The target is a DUF4142 domain-containing protein: MKLHTHSLRVTGLALLLSMATVSAYAASPASFVENASAKGMAEIQTSQLAMDKSQSDDIKSFAQMMITDHTDANQKLGAIATGLNLKTASDAEMMDKAKKMILQYRDGSFDKAYAANQVKAHQQTIKLFQDEIKTSQTPELTAFAKETLPKLQDHLMMAKQLQAKYDK

The starting minibinder is: LDFSIVLDPEDIRELMKIFRKYAETSDNPEIRRKFVRIDELYRRGEQESEEFKRLMLDLIRLVAAEMEKEAAEAQ

This is the structural model for those sequences.
Amino acid sequence: MKLHTHSLRVTGLALLLSMATVSAYAASPASFVENASAKGMAEIQTSQLAMDKSQSDDIKSFAQMMITDHTDANQKLGAIATGLNLKTASDAEMMDKAKKMILQYRDGSFDKAYAANQVKAHQQTIKLFQDEIKTSQTPELTAFAKETLPKLQDHLMMAKQLQAKYDK
Amino acid sequence: LDFSIVLDPEDIRELMKIFRKYAETSDNPEIRRKFVRIDELYRRGEQESEEFKRLMLDLIRLVAAEMEKEAAEAQ
């Protein structure tokens, strides 16, 4: 006599799914310092390339603002990192080469590629800073992220205006 | 090093196109050899592996050197 019917094997899976929701926001202070400094250096380097390659006054004006503002932000972050005995990115140089390679290799307008790059780069940096604010593990880093985020949002708005102009 | 923060999937896709071009045209056999291996890993979805990341760094360095050589020859 068979008494076995379908047994529901969902209980163990449901527990695993609950455990798998461990926060993806568990970035360490060291991780934020390293990633934020790498993002800032990439902005400085790609915007220096734009100063060299673009003939458009609005692209060069934006690129100069990126160099100025991200240099200032990275200096502030570096001072905080020193006070916390944390390191800024040591391997950013190779990633800068990769970003420049992508920009230089693209067929078509440099200005179009740069504007699209700036939109994506700032969206990624904004997310990184928003995640730091949500995690809020280290007061000095959280304060830096809150102070800097409005400027990153202004940069994104300007980058989107450039993208819309040069997408034609 | 967190590649996903700096090099997203679109960036990796663009770099793979560049590497393929130089693997086909460069006279540096190291570029072709490393590209064959990284392309195999890429097709298998192993972008998170240490081998993929190491090959990515190697190819960035080697192809950047080729681009500089081409720029010098084009003057």

Every structure and every effect on binding below comes from computation, not experiment.

## Trial 1

What happens to binding if the binder receives Asp11Arg and Ile18Val?

Predicted binding falls sharply, and no reliable pose emerges. In the first helix, Asp11 forms salt bridges with target Lys99 and Lys120, which arginine would probably repel. Valine also offers less surface than Ile18 to target Met101 and Tyr105. Either mutation could be responsible.

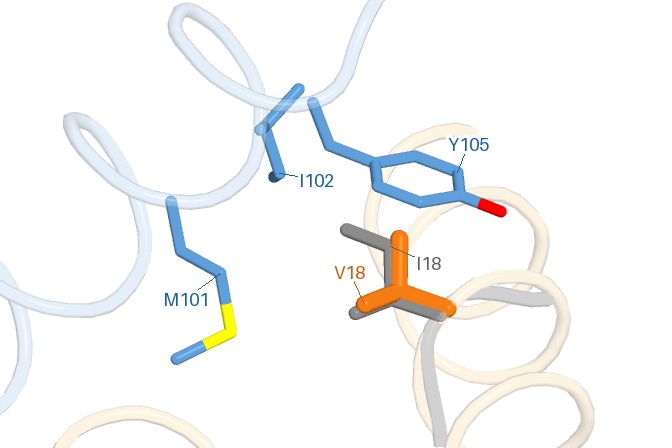
Ile18Val, overlaid on the earlier pose, with the old side chain gray, the new one orange and target Met101, Ile102 and Tyr105 blue. Only one of the repeated predictions is pictured each time, with dashes for its possible hydrogen bonds; only those that persist from model to model count as bonds in the text.

## Trial 2

Is the binder improved by Leu1Met and Asp8Asn?

It appears not; modelled binding is far worse and the pose uncertain. Both lie in the N-terminal loop, where Leu1 only grazes the target. Asparagine lacks the charge for Asp8's salt bridge with target Lys120, a possible but unisolated cause.

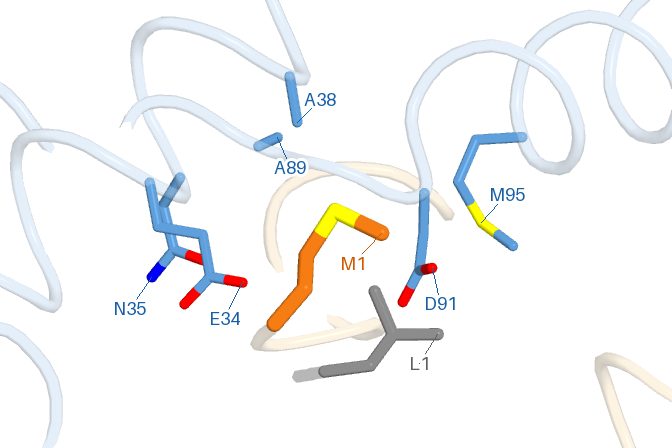
Leu1Met near target Glu34, Asp91 and Met95.

## Trial 3

True or false: the variant with Asp2Leu and Glu14Tyr binds about as well as the current lead?

False; it is predicted to bind worse. Loop residue Asp2 brushes target Asn35, while Glu14, in the first helix, rests on target Ile102. Two acids are removed, but without a trustworthy pose the contacts cannot explain the decline.

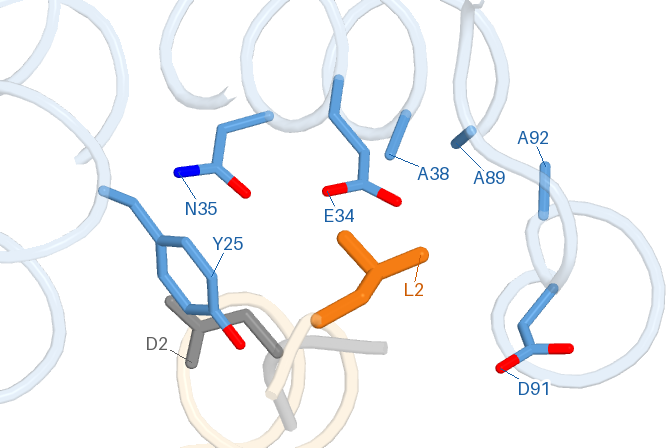
Asp2Leu near target Glu34, Asn35 and Asp91.

## Trial 4

Does Asp8Trp compromise binding?

Yes, predicted binding weakens, and the variant cannot be placed reliably. Asp8 pairs with target Lys120 and hydrogen-bonds to target Gln124. In this lead, the bulky neutral ring apparently fails to make up for those links.

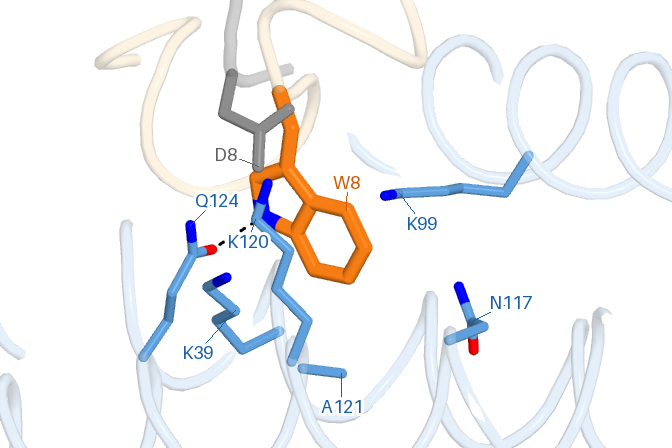
Asp8Trp near target Lys120, Ala121 and Gln124.

## Trial 5

How does binding respond to Ile5Lys and Lys21Arg?

Computed binding decreases, leaving no dependable pose. Loop residue Ile5 lies against target Asn35 and Lys39, with a backbone hydrogen bond to the latter. A charged replacement may suit that nonpolar packing poorly, though the milder swap at Lys21, which meets target Tyr105, could contribute.

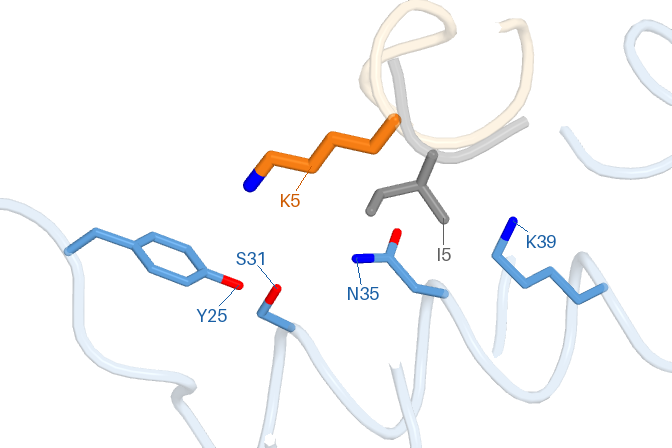
Ile5Lys near target Asn35 and Lys39.

## Trial 6

Do Leu7Met and Ile60Thr make a better binder?

It appears not; the prediction hardly changes, so neither is kept. In the loop, Met7 retains target Met95 but loses Ala98. In the third helix, Thr60 keeps target Met94 and Ala98 and adds Lys97. Both swaps may be tolerated, or their effects may cancel.

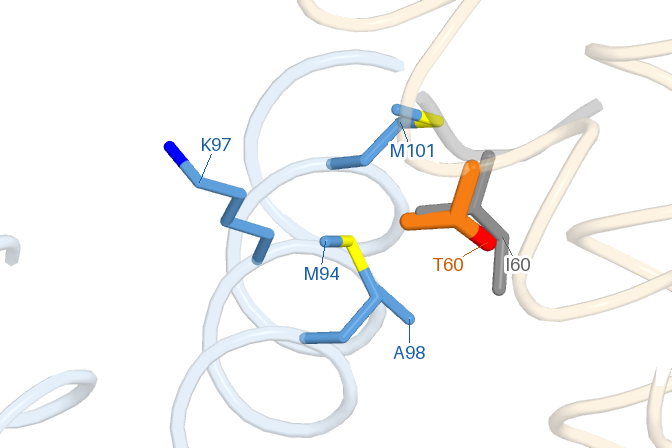
Ile60Thr near target Met94, Lys97 and Ala98.

## Trial 7

Is it true that the Arg61Leu variant and the current lead bind about equally?

No; the variant is expected to bind worse, and its pose is doubtful. Arg61, in the third helix, lies against target Met94. Leucine ought to suit a methionine neighbor, so this contact alone does not explain the loss; arginine's reach or charge may matter.

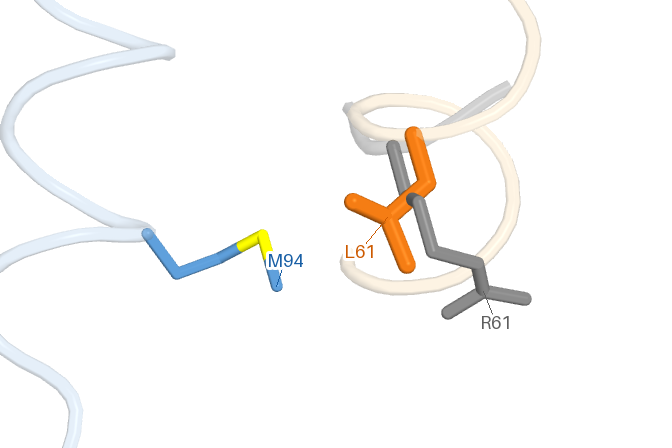
Arg61Leu beside target Met94.

## Trial 8

Is binding harmed by Val6Ile and Met67Phe?

It isn't; predicted binding strengthens, and this variant becomes the current lead. Loop residue Ile6 keeps target Met95 and the backbone hydrogen bond to Lys99 while also reaching Ala38. In the third helix, Phe67 adds target Gln104 to its Met101 contact, and binder Ala64 now meets target Lys97 and Met101. Fuller packing probably helps, though neither mutation can be credited alone.

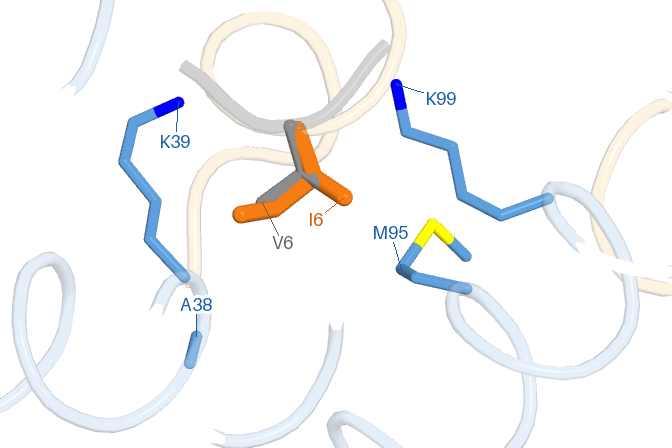
Val6Ile near target Ala38, Met95 and Lys99.

## Trial 9

What does Glu10Asp do to binding?

Modelled binding stays roughly put, and the current lead stands. The shorter acid in the first helix keeps the salt bridge to target Lys120 but loses the one to Arg106, suggesting that this second bridge is dispensable.

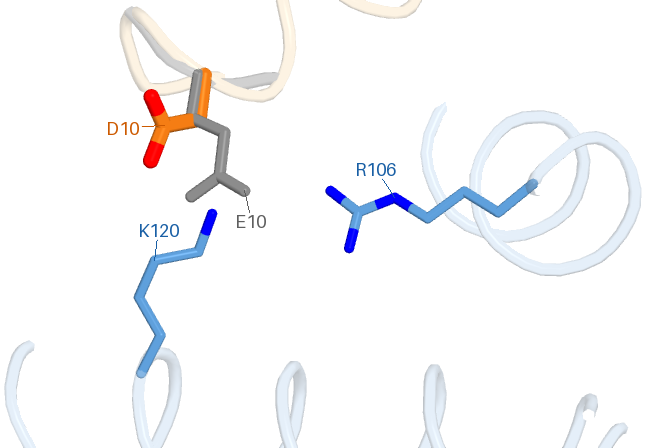
Glu10Asp near target Arg106 and Lys120.

## Trial 10

Is the binder improved by Glu14Asp and Ala64Gly?

The prediction says so, and both mutations are carried forward. Asp14 leaves target Ile102 to meet Tyr105 and form a salt bridge with Arg106. Binder Asp11 also engages that arginine as Glu10 releases it, and Asp8 loses its hydrogen bond to target Gln124. Gly64 scarcely reaches target Met101. The rearranged charge pairs may explain the gain, but glycine could help the binder settle too.

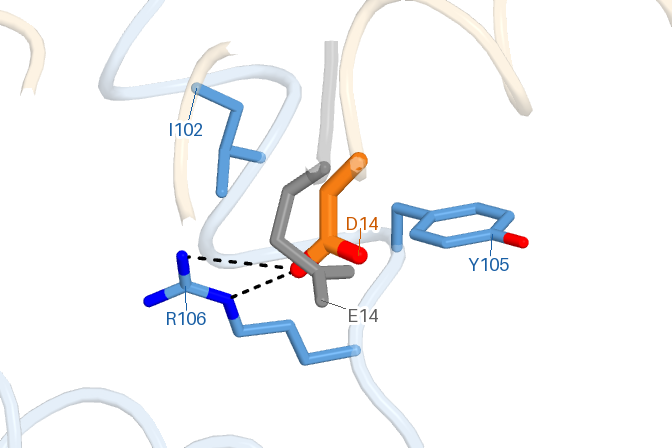
Glu14Asp near target Ile102, Tyr105 and Arg106.

## Trial 11

True or false: Ile5Glu leaves binding about the same?

False; predicted binding is far worse, with no credible pose. Glutamate might seem a natural partner for target Lys39, but isoleucine packs against that residue and Asn35. Together with the lysine variant, this suggests that position 5 needs nonpolar bulk rather than either charge.

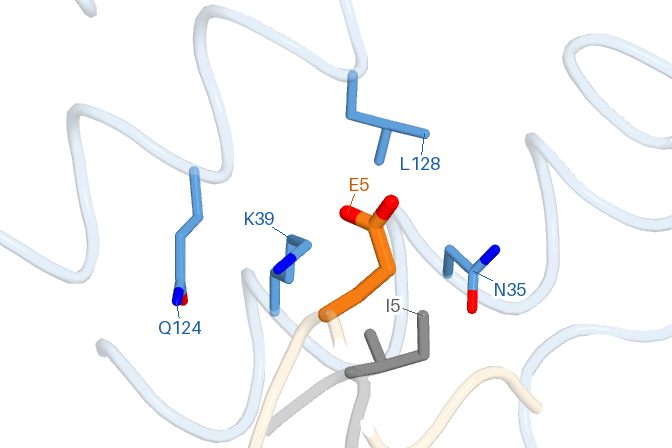
Ile5Glu near target Asn35 and Lys39.

## Trial 12

Do Lys17Glu and Gly64Phe compromise binding?

Yes, computed binding drops steeply. Position 17, in the first helix, still touches target Tyr105, and Phe64 now reaches target Lys97, Lys100 and Met101. Binder Leu1, however, loses target Glu34 and Ala92. The ring may shift the binder where alanine and glycine fit, although the charge reversal could also be responsible.

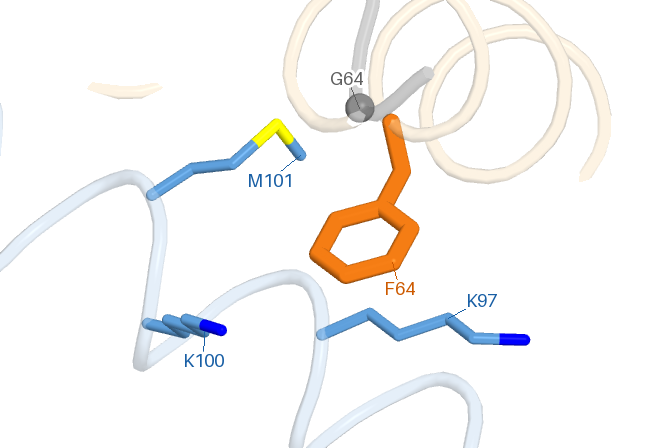
Gly64Phe near target Lys97, Lys100 and Met101.

## Trial 13

What happens to binding with Leu1Asp and Leu57Phe?

It is predicted to decrease greatly, and the pose becomes unreliable. Leu1 now rests on target Glu34, Ala38 and Ala92, where aspartate would trade nonpolar packing for likely repulsion. Phenylalanine may also crowd target Met94 and Met95, which Leu57 contacts from the third helix.

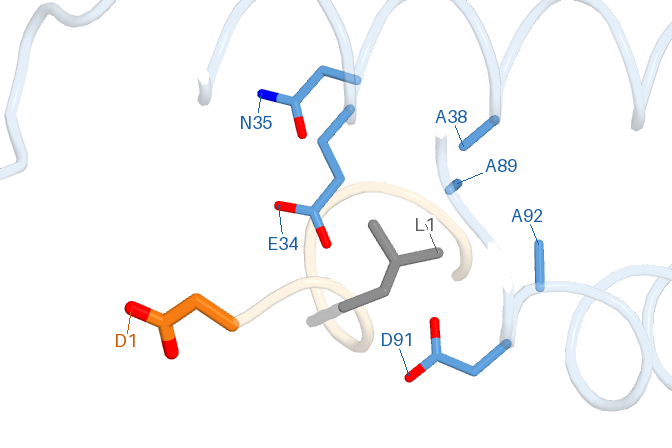
Leu1Asp, overlaid on the earlier pose, near target Glu34, Ala38 and Ala92.

## Trial 14

Does Asp8Trp improve the current lead?

It appears so; predicted binding increases, and the mutation is kept. Tryptophan gives up the salt bridge to target Lys120 but spreads across Asn117, Lys120, Ala121 and Gln124, hydrogen-bonding to the last. The same mutation hurt in trial 4, so context matters: perhaps the intervening changes position the loop better, or Asp8, already without its Gln124 bond, has less to lose.

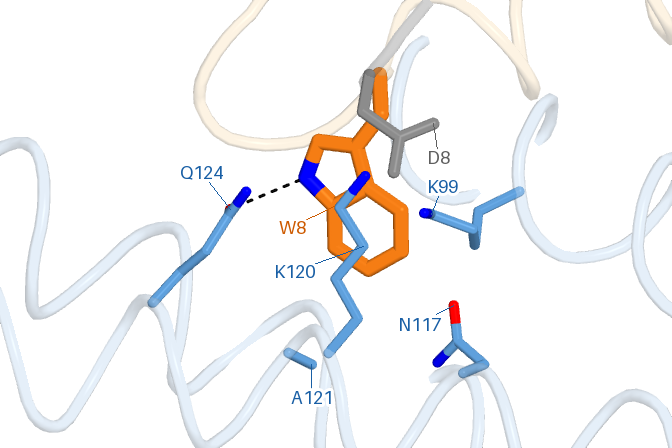
Asp8Trp near target Asn117, Lys120, Ala121 and Gln124.

## Trial 15

Is it true that a variant with Leu15Phe and Ile18Tyr roughly matches the current lead?

No; modelled binding is far worse, without a convincing pose. In the first helix, Leu15 sits on target Ala98 and Ile102, and Ile18 on target Met101, Ile102 and Tyr105. One or both aromatic rings probably overfill this snug patch.

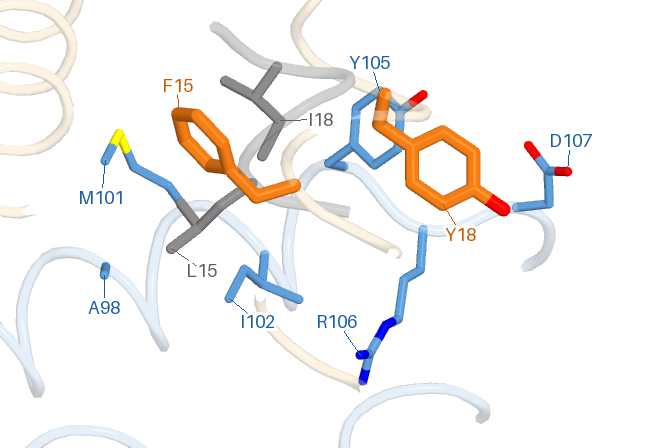
Leu15Phe and Ile18Tyr, overlaid on the earlier pose, near target Ala98, Met101, Ile102 and Tyr105.

## What the target wants

The best design comes from trial 14. It carries Val6Ile, Asp8Trp, Glu14Asp, Ala64Gly and Met67Phe, and is predicted to bind far better than the start, with a confidently modelled interface.

Its sequence is: LDFSIILWPEDIRDLMKIFRKYAETSDNPEIRRKFVRIDELYRRGEQESEEFKRLMLDLIRLVGAEFEKEAAEAQ

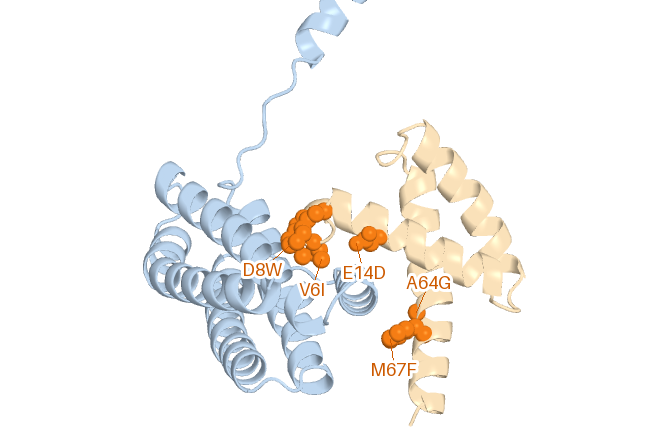
The final complex, with the target pale blue, the binder pale orange and the changed side chains as orange spheres.

The predictions favor a nonpolar binder loop: Leu1, Phe3, Ile5, Ile6 and Leu7 cover the region around target Ala38, Lys39 and Met95, with backbone hydrogen bonds from positions 5 and 6. Trp8 suits the patch near target Gln124, given the other retained mutations.

In the binder's helices, they favor acids at 10, 11 and 14 facing target Lys120, Lys99 and Arg106, and aliphatic side chains at 15, 18 and 57 against the target stretch from Met94 to Tyr105. Arg61 is best retained, alongside a small residue at 64 and phenylalanine at 67.

The clearest things to avoid are glutamate at 5 and leucine at 61. Paired mutations also caution, less conclusively, against an acid at 1 or 17, a positive charge at 5 or 11, and aromatic bulk at 14, 15, 18, 57 or 64.